# Designing a minibinder for a NifU C-terminal domain protein

The target is a bacterial NIF system FeS cluster assembly NifU C-terminal domain-containing protein.

Target sequence: MAIARRVEEALSDVRRALVADGYELAVQDLPGGTLRIQIEAGPQACAECLVPKEVMLEILRASLDGLFHVGTLELLYPGDVSQMNGGDHA

Starting binder: SEEREEELLEILRRIIRGLKRLAERDSREIREFVEEILEDEEGREFIIRHPSAFKFILRVMIKDEEILRYAEEKIERFIRRNQ

Modelled complex:
Amino acid sequence: MAIARRVEEALSDVRRALVADGYELAVQDLPGGTLRIQIEAGPQACAECLVPKEVMLEILRASLDGLFHVGTLELLYPGDVSQMNGGDHA
Amino acid sequence: SEEREEELLEILRRIIRGLKRLAERDSREIREFVEEILEDEEGREFIIRHPSAFKFILRVMIKDEEILRYAEEKIERFIRRNQ
């Protein structure tokens, strides 16, 4: 699980910033080389503080830069429905 | 529109890339970079339209606490003057 530890370390700043705004970040290493990042609102989440999803994707890409094993990123925002089998149809 | 969304993403990429590069090489120059963003029309427009997004980017990209505090104070002052 060395890759999972390196991903968690690379995302520590993003996680800290999200926690400060009342959000939680969960990471799943999915089959096929997809890294799923789920952002969920806590009870005191600041909705106005959450950046647009495309902005968060760019931040995550920059934070994970240099990890050769990181393939596809799947980002789920609060209210998104996780559909593993059909998650990339759009 | 998709064209406007792409324009915002391009501005965002430049800001993120600049902050990341400076944080890795010489974080003291981040103060000047933030001031350059505030002097640039496109930079000012991004901050006015997306103040929380910009502040979030700063908190993620700037690791030095003193430099982060400086940048946050500059941005907050700018936002207050433009409300």
């Amino acid at each position: 699980m060395a890759i999972a530890r390196r991903v968690e370390e690379a995302l520590s700043d993003v996680r800290r910033a999200l926690v400060a705004d009342g959000y939680e970040l969960a990471v799943q290493d999915l089959p096929g080389g997809t890294l799923r990042i789920q952002i969920e609102a806590g009870p005191q989440a600041c909705a106005e503080c959450l950046v647009p999803k495309e902005v968060m994707l760019e931040i995550l890409r920059a934070s994970l830069d240099g990890l050769f094993h990181v393939g596809t990123l799947e980002l789920l925002y609060p209210g998104d429905v996780s559909q593993m089998n059909g998650g990339d149809h759009a | 529109s998709e064209e406007r969304e792409e324009e915002l993403l391009e501005i965002l990429r430049r800001i993120i890339r600049g902050l990341k590069r400076l944080a890795e090489r010489d974080s003291r120059e981040i103060r000047e970079f933030v001031e350059e963003i505030l002097e640039d029309e496109e930079g000012r427009e991004f901050i006015i339209r997306h103040p929380s997004a910009f502040k979030f980017i700063l908190r993620v990209m700037i690791k030095d606490e003193e430099i982060l505090r400086y940048a946050e104070e500059k941005i907050e002052r700018f936002i207050r003057r433009n409300q």

Every structure and binding outcome here is a computed prediction, not a measurement.

## Helix 4 and the first half of helix 1

Problem 1: True or false: changing the binder from A to W at position 53 and F to N at position 56 strengthens predicted binding.

Solution: False; predicted binding gets much weaker, and no reliable binding mode emerges. In helix 4 of the starting design, A53 rests on target V51, while F56 covers target A17, L18, V51, M56 and I59. Polar asparagine probably suits that greasy patch poorly, and tryptophan may crowd position 53, but this step cannot separate the effects.

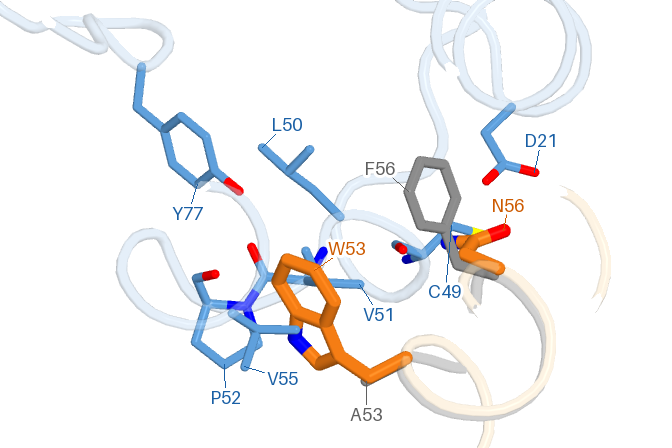
F to N at 56 and A to W at 53, overlaid on the earlier pose near target C49, V51 and V55, with old side chains gray, new ones orange and target residues blue. Each close-up shows one of several predicted models, with close polar atoms joined by dashes; the text goes by what most predictions agree on, which may be fewer bonds.

Problem 2: Say what E to K at position 5 and I to A at position 16 do to the modelled interaction.

Solution: They loosen it greatly, leaving the binder's placement uncertain. In helix 1, E5 only grazes target E54, whereas I16 lies against target E58 and I59. Losing isoleucine's nonpolar bulk is the likelier cause, though neither substitution is tested alone.

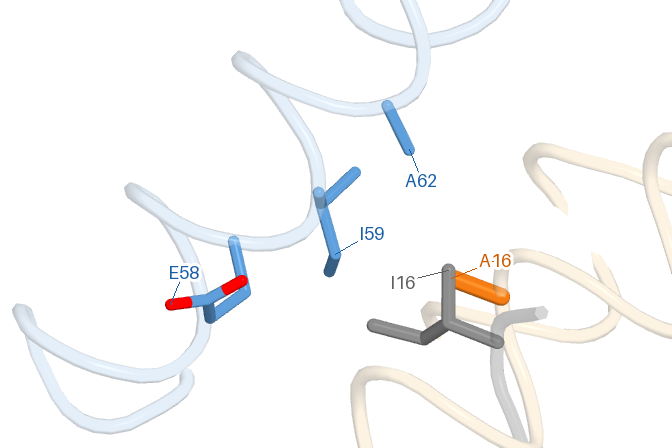
I to A at 16, beside target E58, I59 and A62.

Problem 3: Suppose E to I at position 5 and F to H at position 56 were present. Would the binder be predicted to bind more poorly?

Solution: Yes, far more poorly, again without a dependable pose. Histidine keeps a ring at 56, but a smaller, polar one, which may suit the patch around target L18 and M56 badly. The change at the binder's peripheral position 5 could also contribute.

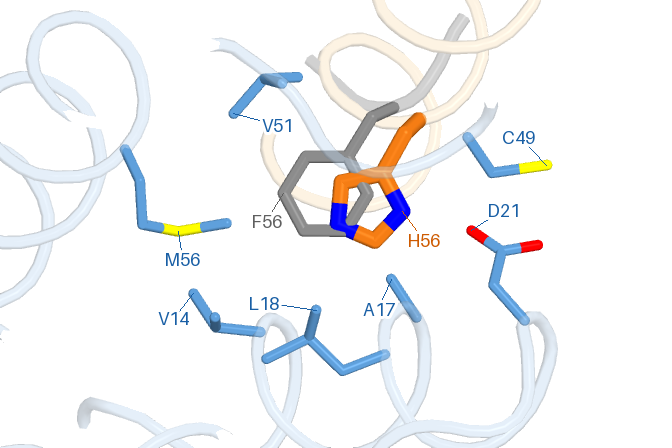
F to H at 56, among target A17, L18, V51 and M56.

Problem 4: Is the modelled interaction likely to be reinforced by K to F at position 55?

Solution: No, likely left as is. Although it neighbors the binder's F56 in helix 4, neither side chain at 55 keeps in touch with the target. The starting design remains the running best.

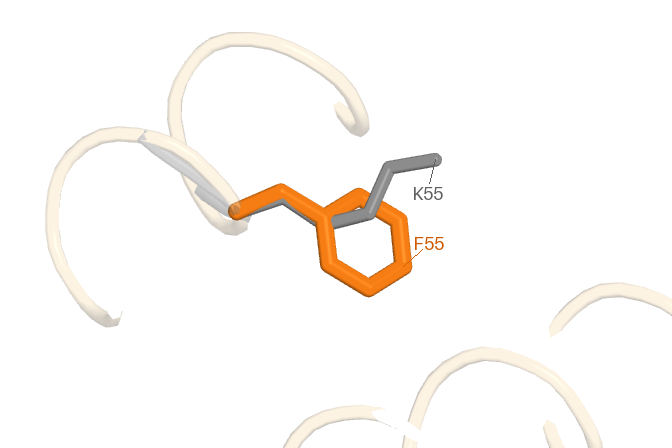
K to F at 55, with no target residue near enough to draw.

Problem 5: Tighter or looser predicted binding after F to M at position 56?

Solution: Looser. Methionine reaches the same target residues as phenylalanine: A17, L18, V51, M56 and I59. The contacts alone therefore do not explain the loss; a broad, rigid, nonpolar ring may fill this patch better than a flexible chain.

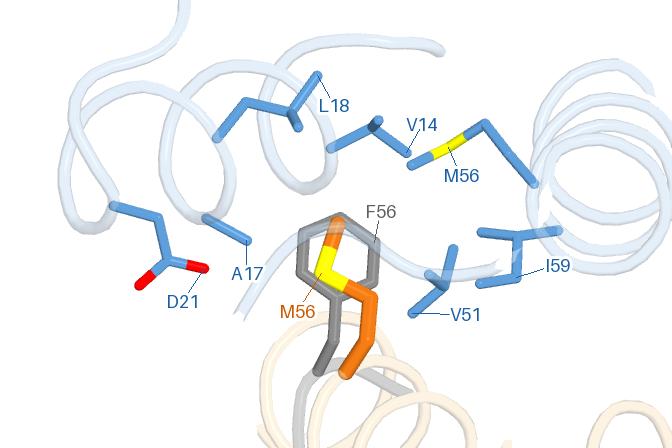
F to M at 56, among target A17, L18, V51, M56 and I59.

## Helix 1, the end of helix 4 and the scaffold

Problem 6: True or false: L to A at position 12 with I to L at position 79 strengthens predicted binding.

Solution: True, predicted binding improves, and both substitutions enter the running best. The binder's L12 touches target V55 and E58; alanine keeps only V55. Farther along helix 1, R17 gains a salt bridge to target E58, and K20 gains one to target D65. The smaller side chain may let the helix settle differently. Position 79, in helix 5, stays off the target, but an indirect contribution cannot be excluded.

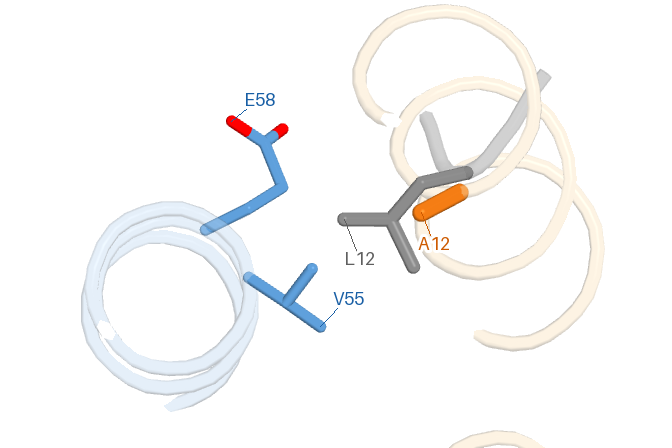
L to A at 12, beside target V55 and E58.

Problem 7: Say what K to L at position 63 does to the modelled interaction.

Solution: It loosens the interaction. From the loop after helix 4, the binder's K63 forms a salt bridge with target D13. Uncharged leucine merely brushes that aspartate, and the binder's K20 also loses target D65. A positive charge appears useful at 63.

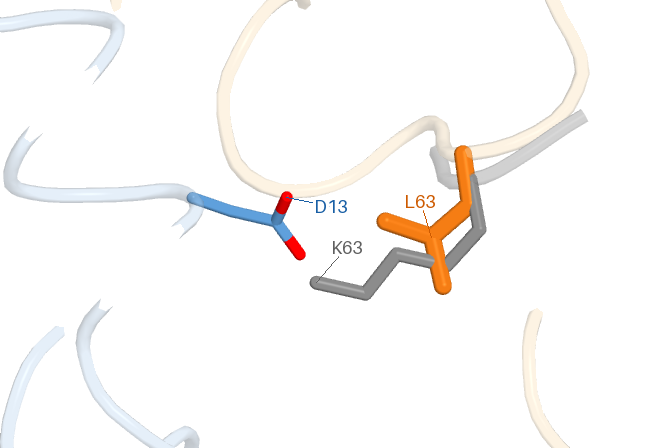
K to L at 63, beside target D13.

Problem 8: Suppose V to H at position 60 were present. Would the binder be predicted to bind more poorly?

Solution: Yes, far more poorly, and no trustworthy pose is found. The binder's V60, in helix 4, nestles against target V14. Histidine is probably too large or too polar for that spot, and since it is the only change, this step shows that position 60 itself is sensitive.

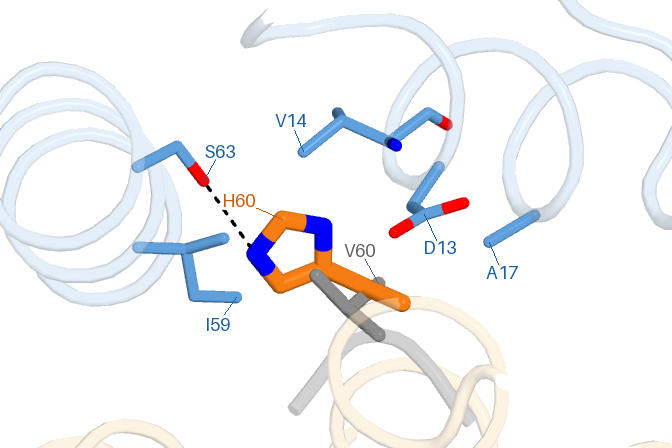
V to H at 60, near target D13, V14, A17 and I59.

Problem 9: Is the modelled interaction likely to be reinforced by I to M at position 37 and I to V at position 67?

Solution: No, likely left as is. These positions, in helices 2 and 5, make no lasting contact with the target. The binder's V60 picks up target I59 while its K20 loses the salt bridge to target D65, with little net effect. Neither substitution is kept.

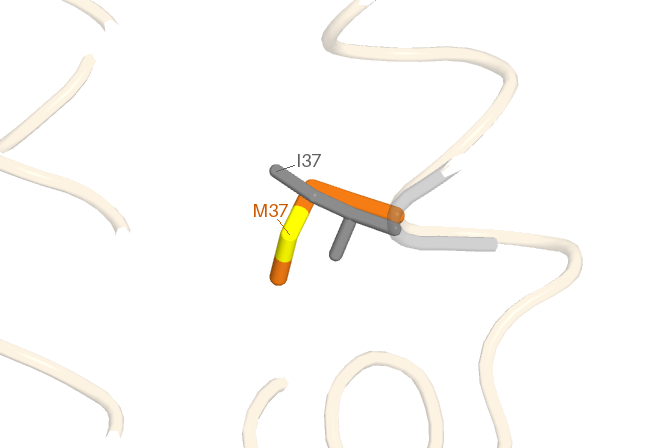
I to M at 37, with no target residue near enough to draw.

## The polar rim and nearby positions

Problem 10: Tighter or looser predicted binding after S to Y at position 52?

Solution: Tighter, and Y52 joins the running best. At this point the binder's S52, early in helix 4, only skims target E48 and C49. Tyrosine lies against both, so its ring probably covers surface that serine is too short to reach.

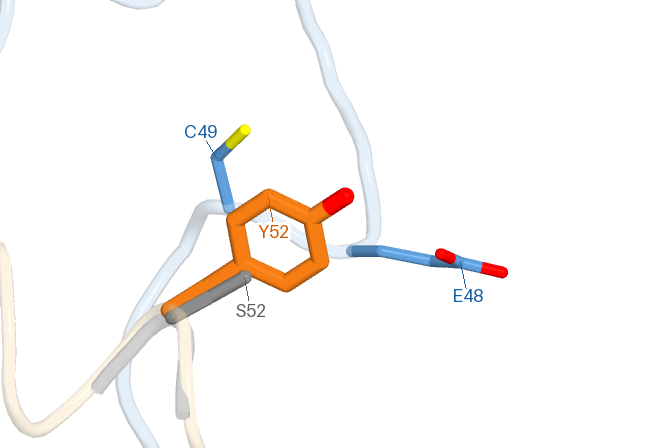
S to Y at 52, beside target E48 and C49.

Problem 11: True or false: A to R at position 12 strengthens predicted binding.

Solution: False; predicted binding gets much weaker. Alanine makes light contact with target V55, whereas arginine presses on target V55 and E58 and forms a salt bridge with E58. Yet the binder's L9 loses target E54, and its R13 no longer lies against target E58. The long side chain may displace its neighbors, consistent with step 6: a new salt bridge can cost more than it brings.

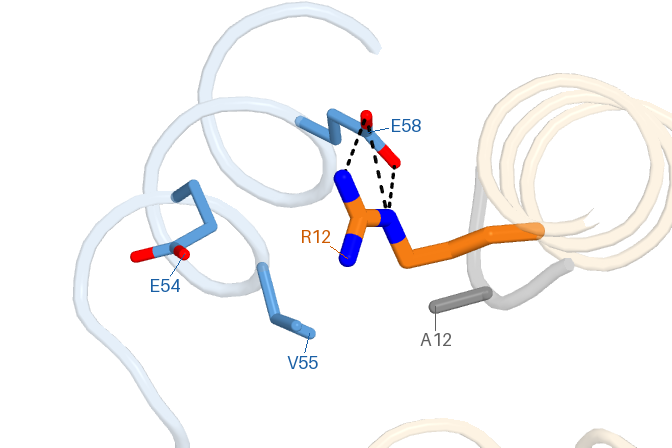
A to R at 12, near target E54, V55 and E58.

Problem 12: Say what K to I at position 20 and R to H at position 59 do to the modelled interaction.

Solution: They loosen it greatly. Isoleucine at 20 keeps target A62 but gives up lysine's salt bridge to target D65. In helix 4, histidine at 59 loses arginine's salt bridge to target D21 and scarcely reaches target A17. Removing both charge pairs plausibly explains the drop, though their shares are unknown.

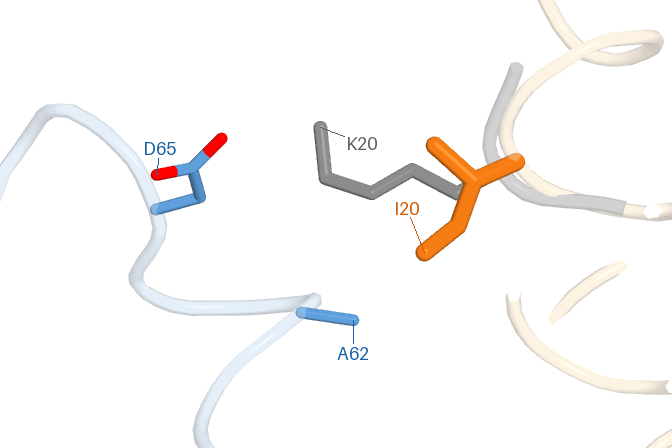
K to I at 20, beside target A62 and D65.

Problem 13: Suppose R to S at position 49 were present. Would the binder be predicted to bind more poorly?

Solution: No, it should bind about as well as before. Neither side chain at this helix 3 position engages the target consistently, and the running best is unchanged.

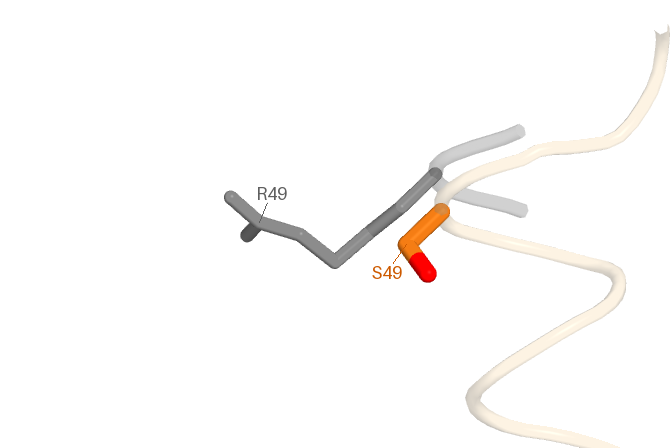
R to S at 49, with no target residue near enough to draw.

Problem 14: Is the modelled interaction likely to be reinforced by I to V at position 57 and R to D at position 59?

Solution: No, likely left as is. Position 57 trades nonpolar contact with target V55 for target I59. Aspartate at 59 gives up target D21 but finds target R16, forming a salt bridge and a backbone hydrogen bond. With both charges nearby on the target, one pairing seems able to replace the other. Neither substitution is carried forward.

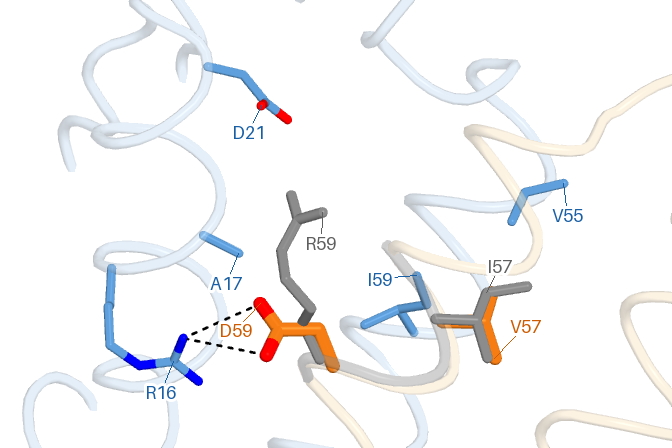
R to D at 59 and I to V at 57, near target R16, D21, V55 and I59.

Problem 15: Tighter or looser predicted binding after R to E at position 17 and R to E at position 69?

Solution: Neither, really, so the running best stands. Position 17 loses its salt bridge to target E58, and position 69, in helix 5, remains out of contact. The binder's L8 gains target V55 as its I57 loses it. The bridge from position 17 appears dispensable, perhaps because the binder's R13 also pairs with target E58.

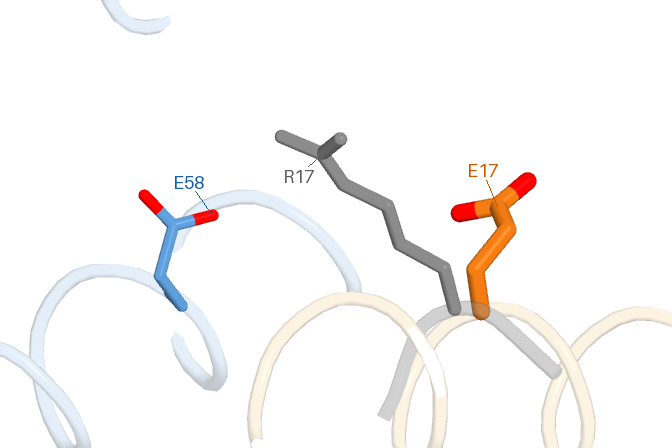
R to E at 17, beside target E58.

## The flanks of the hydrophobic patch

Problem 16: True or false: L to K at position 9 with M to F at position 61 strengthens predicted binding.

Solution: True, predicted binding improves, and both substitutions enter the running best. In helix 4, M61 hardly reaches target A62, while phenylalanine contacts target I59 and A62. In helix 1, position 9 shifts from target E54 to E58, although lysine sits near the similarly charged target R61. The binder's L8 gains target V55, its R59 gains a backbone hydrogen bond to target R16, and its E5 approaches the negative target E54. Added nonpolar contact may outweigh the repulsions, but neither substitution can be credited alone.

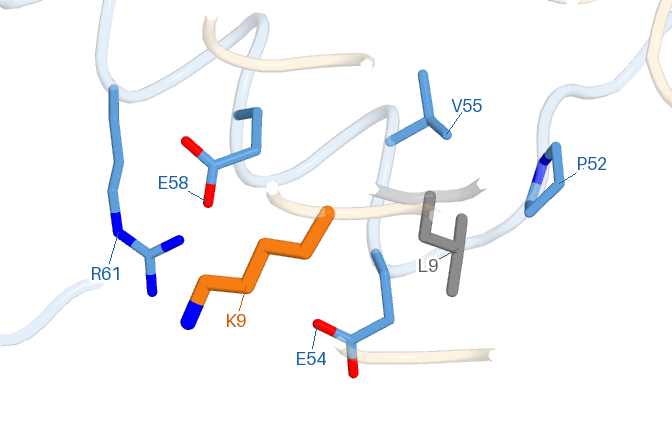
L to K at 9, near target E54, V55, E58 and R61.

Problem 17: Say what R to W at position 59 and V to F at position 60 do to the modelled interaction.

Solution: They loosen it greatly. Tryptophan leans on target A17 but forfeits arginine's salt bridge to target D21 and its hydrogen bonds to target R16 and A17. Phenylalanine adds target I59 to valine's contacts with target D13 and V14. However, the binder's I57 and F61 lose target I59, and its Y52 no longer rests on target E48. Crowding, lost polar bonds or both could be responsible.

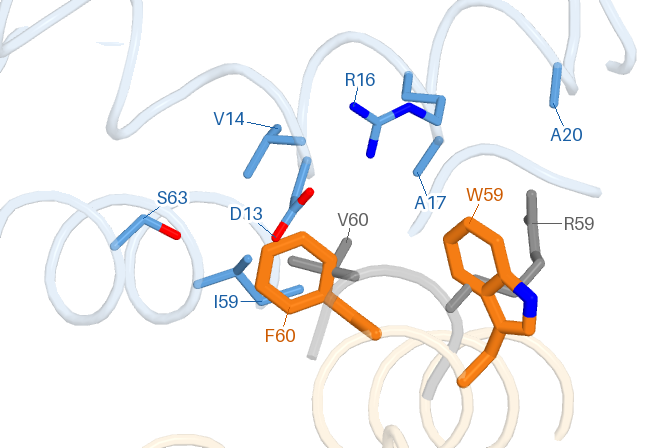
V to F at 60 and R to W at 59, near target D13, V14, R16, A17 and I59.

Problem 18: Suppose Y to H at position 52 and Y to F at position 70 were present. Would the binder be predicted to bind more poorly?

Solution: No, it should do about as well as before. Histidine still covers target E48 and C49, though without tyrosine's hydrogen bond to E48, and the binder's R59 loses its backbone hydrogen bond to target R16. Position 70, in helix 5, stays clear of the target. Ring contact at 52 seems to matter more than the hydrogen bond. Neither substitution is kept.

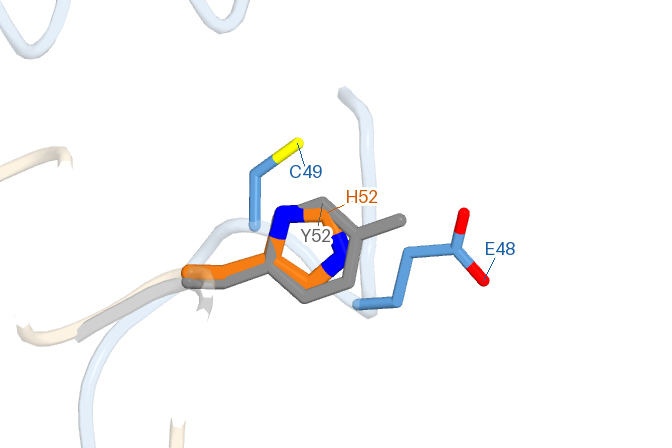
Y to H at 52, beside target E48 and C49.

## What this target wants from a binder

The best design comes from step 16 and is predicted to bind far better than the start, with a confidently modelled interface. It carries L to K at position 9, L to A at 12, S to Y at 52, M to F at 61 and I to L at 79.

Final binder: SEEREEELKEIARRIIRGLKRLAERDSREIREFVEEILEDEEGREFIIRHPYAFKFILRVFIKDEEILRYAEEKIERFLRRNQ

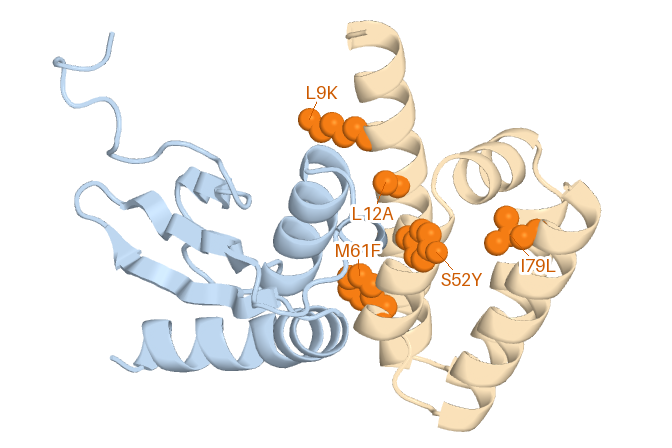
The final complex, with the target pale blue, the binder pale orange and side chains that differ from the start as orange spheres.

The predictions favor a nonpolar center on binder helix 4: phenylalanine at 56 over target A17, L18, V51, M56 and I59, and compact valine at 60 against target V14. The binder's A53, I57, F61 and, in helix 1, I16 extend that surface, though none is tested alone. A ring at 52 suits target E48 and C49, and a small residue at 12 suits target V55.

Around this center, they favor complementary charges: lysine at 63 for target D13, and at 59 either arginine for target D21 or, apparently, aspartate for target R16. The binder's R13 pairs with target E58 in both the starting and final designs.

They disfavor replacing the binder's F56, placing larger rings at 60, putting arginine at 12, or leaving 59 or 63 without a charge partner. Substitutions confined to positions off the interface bring no predicted gain.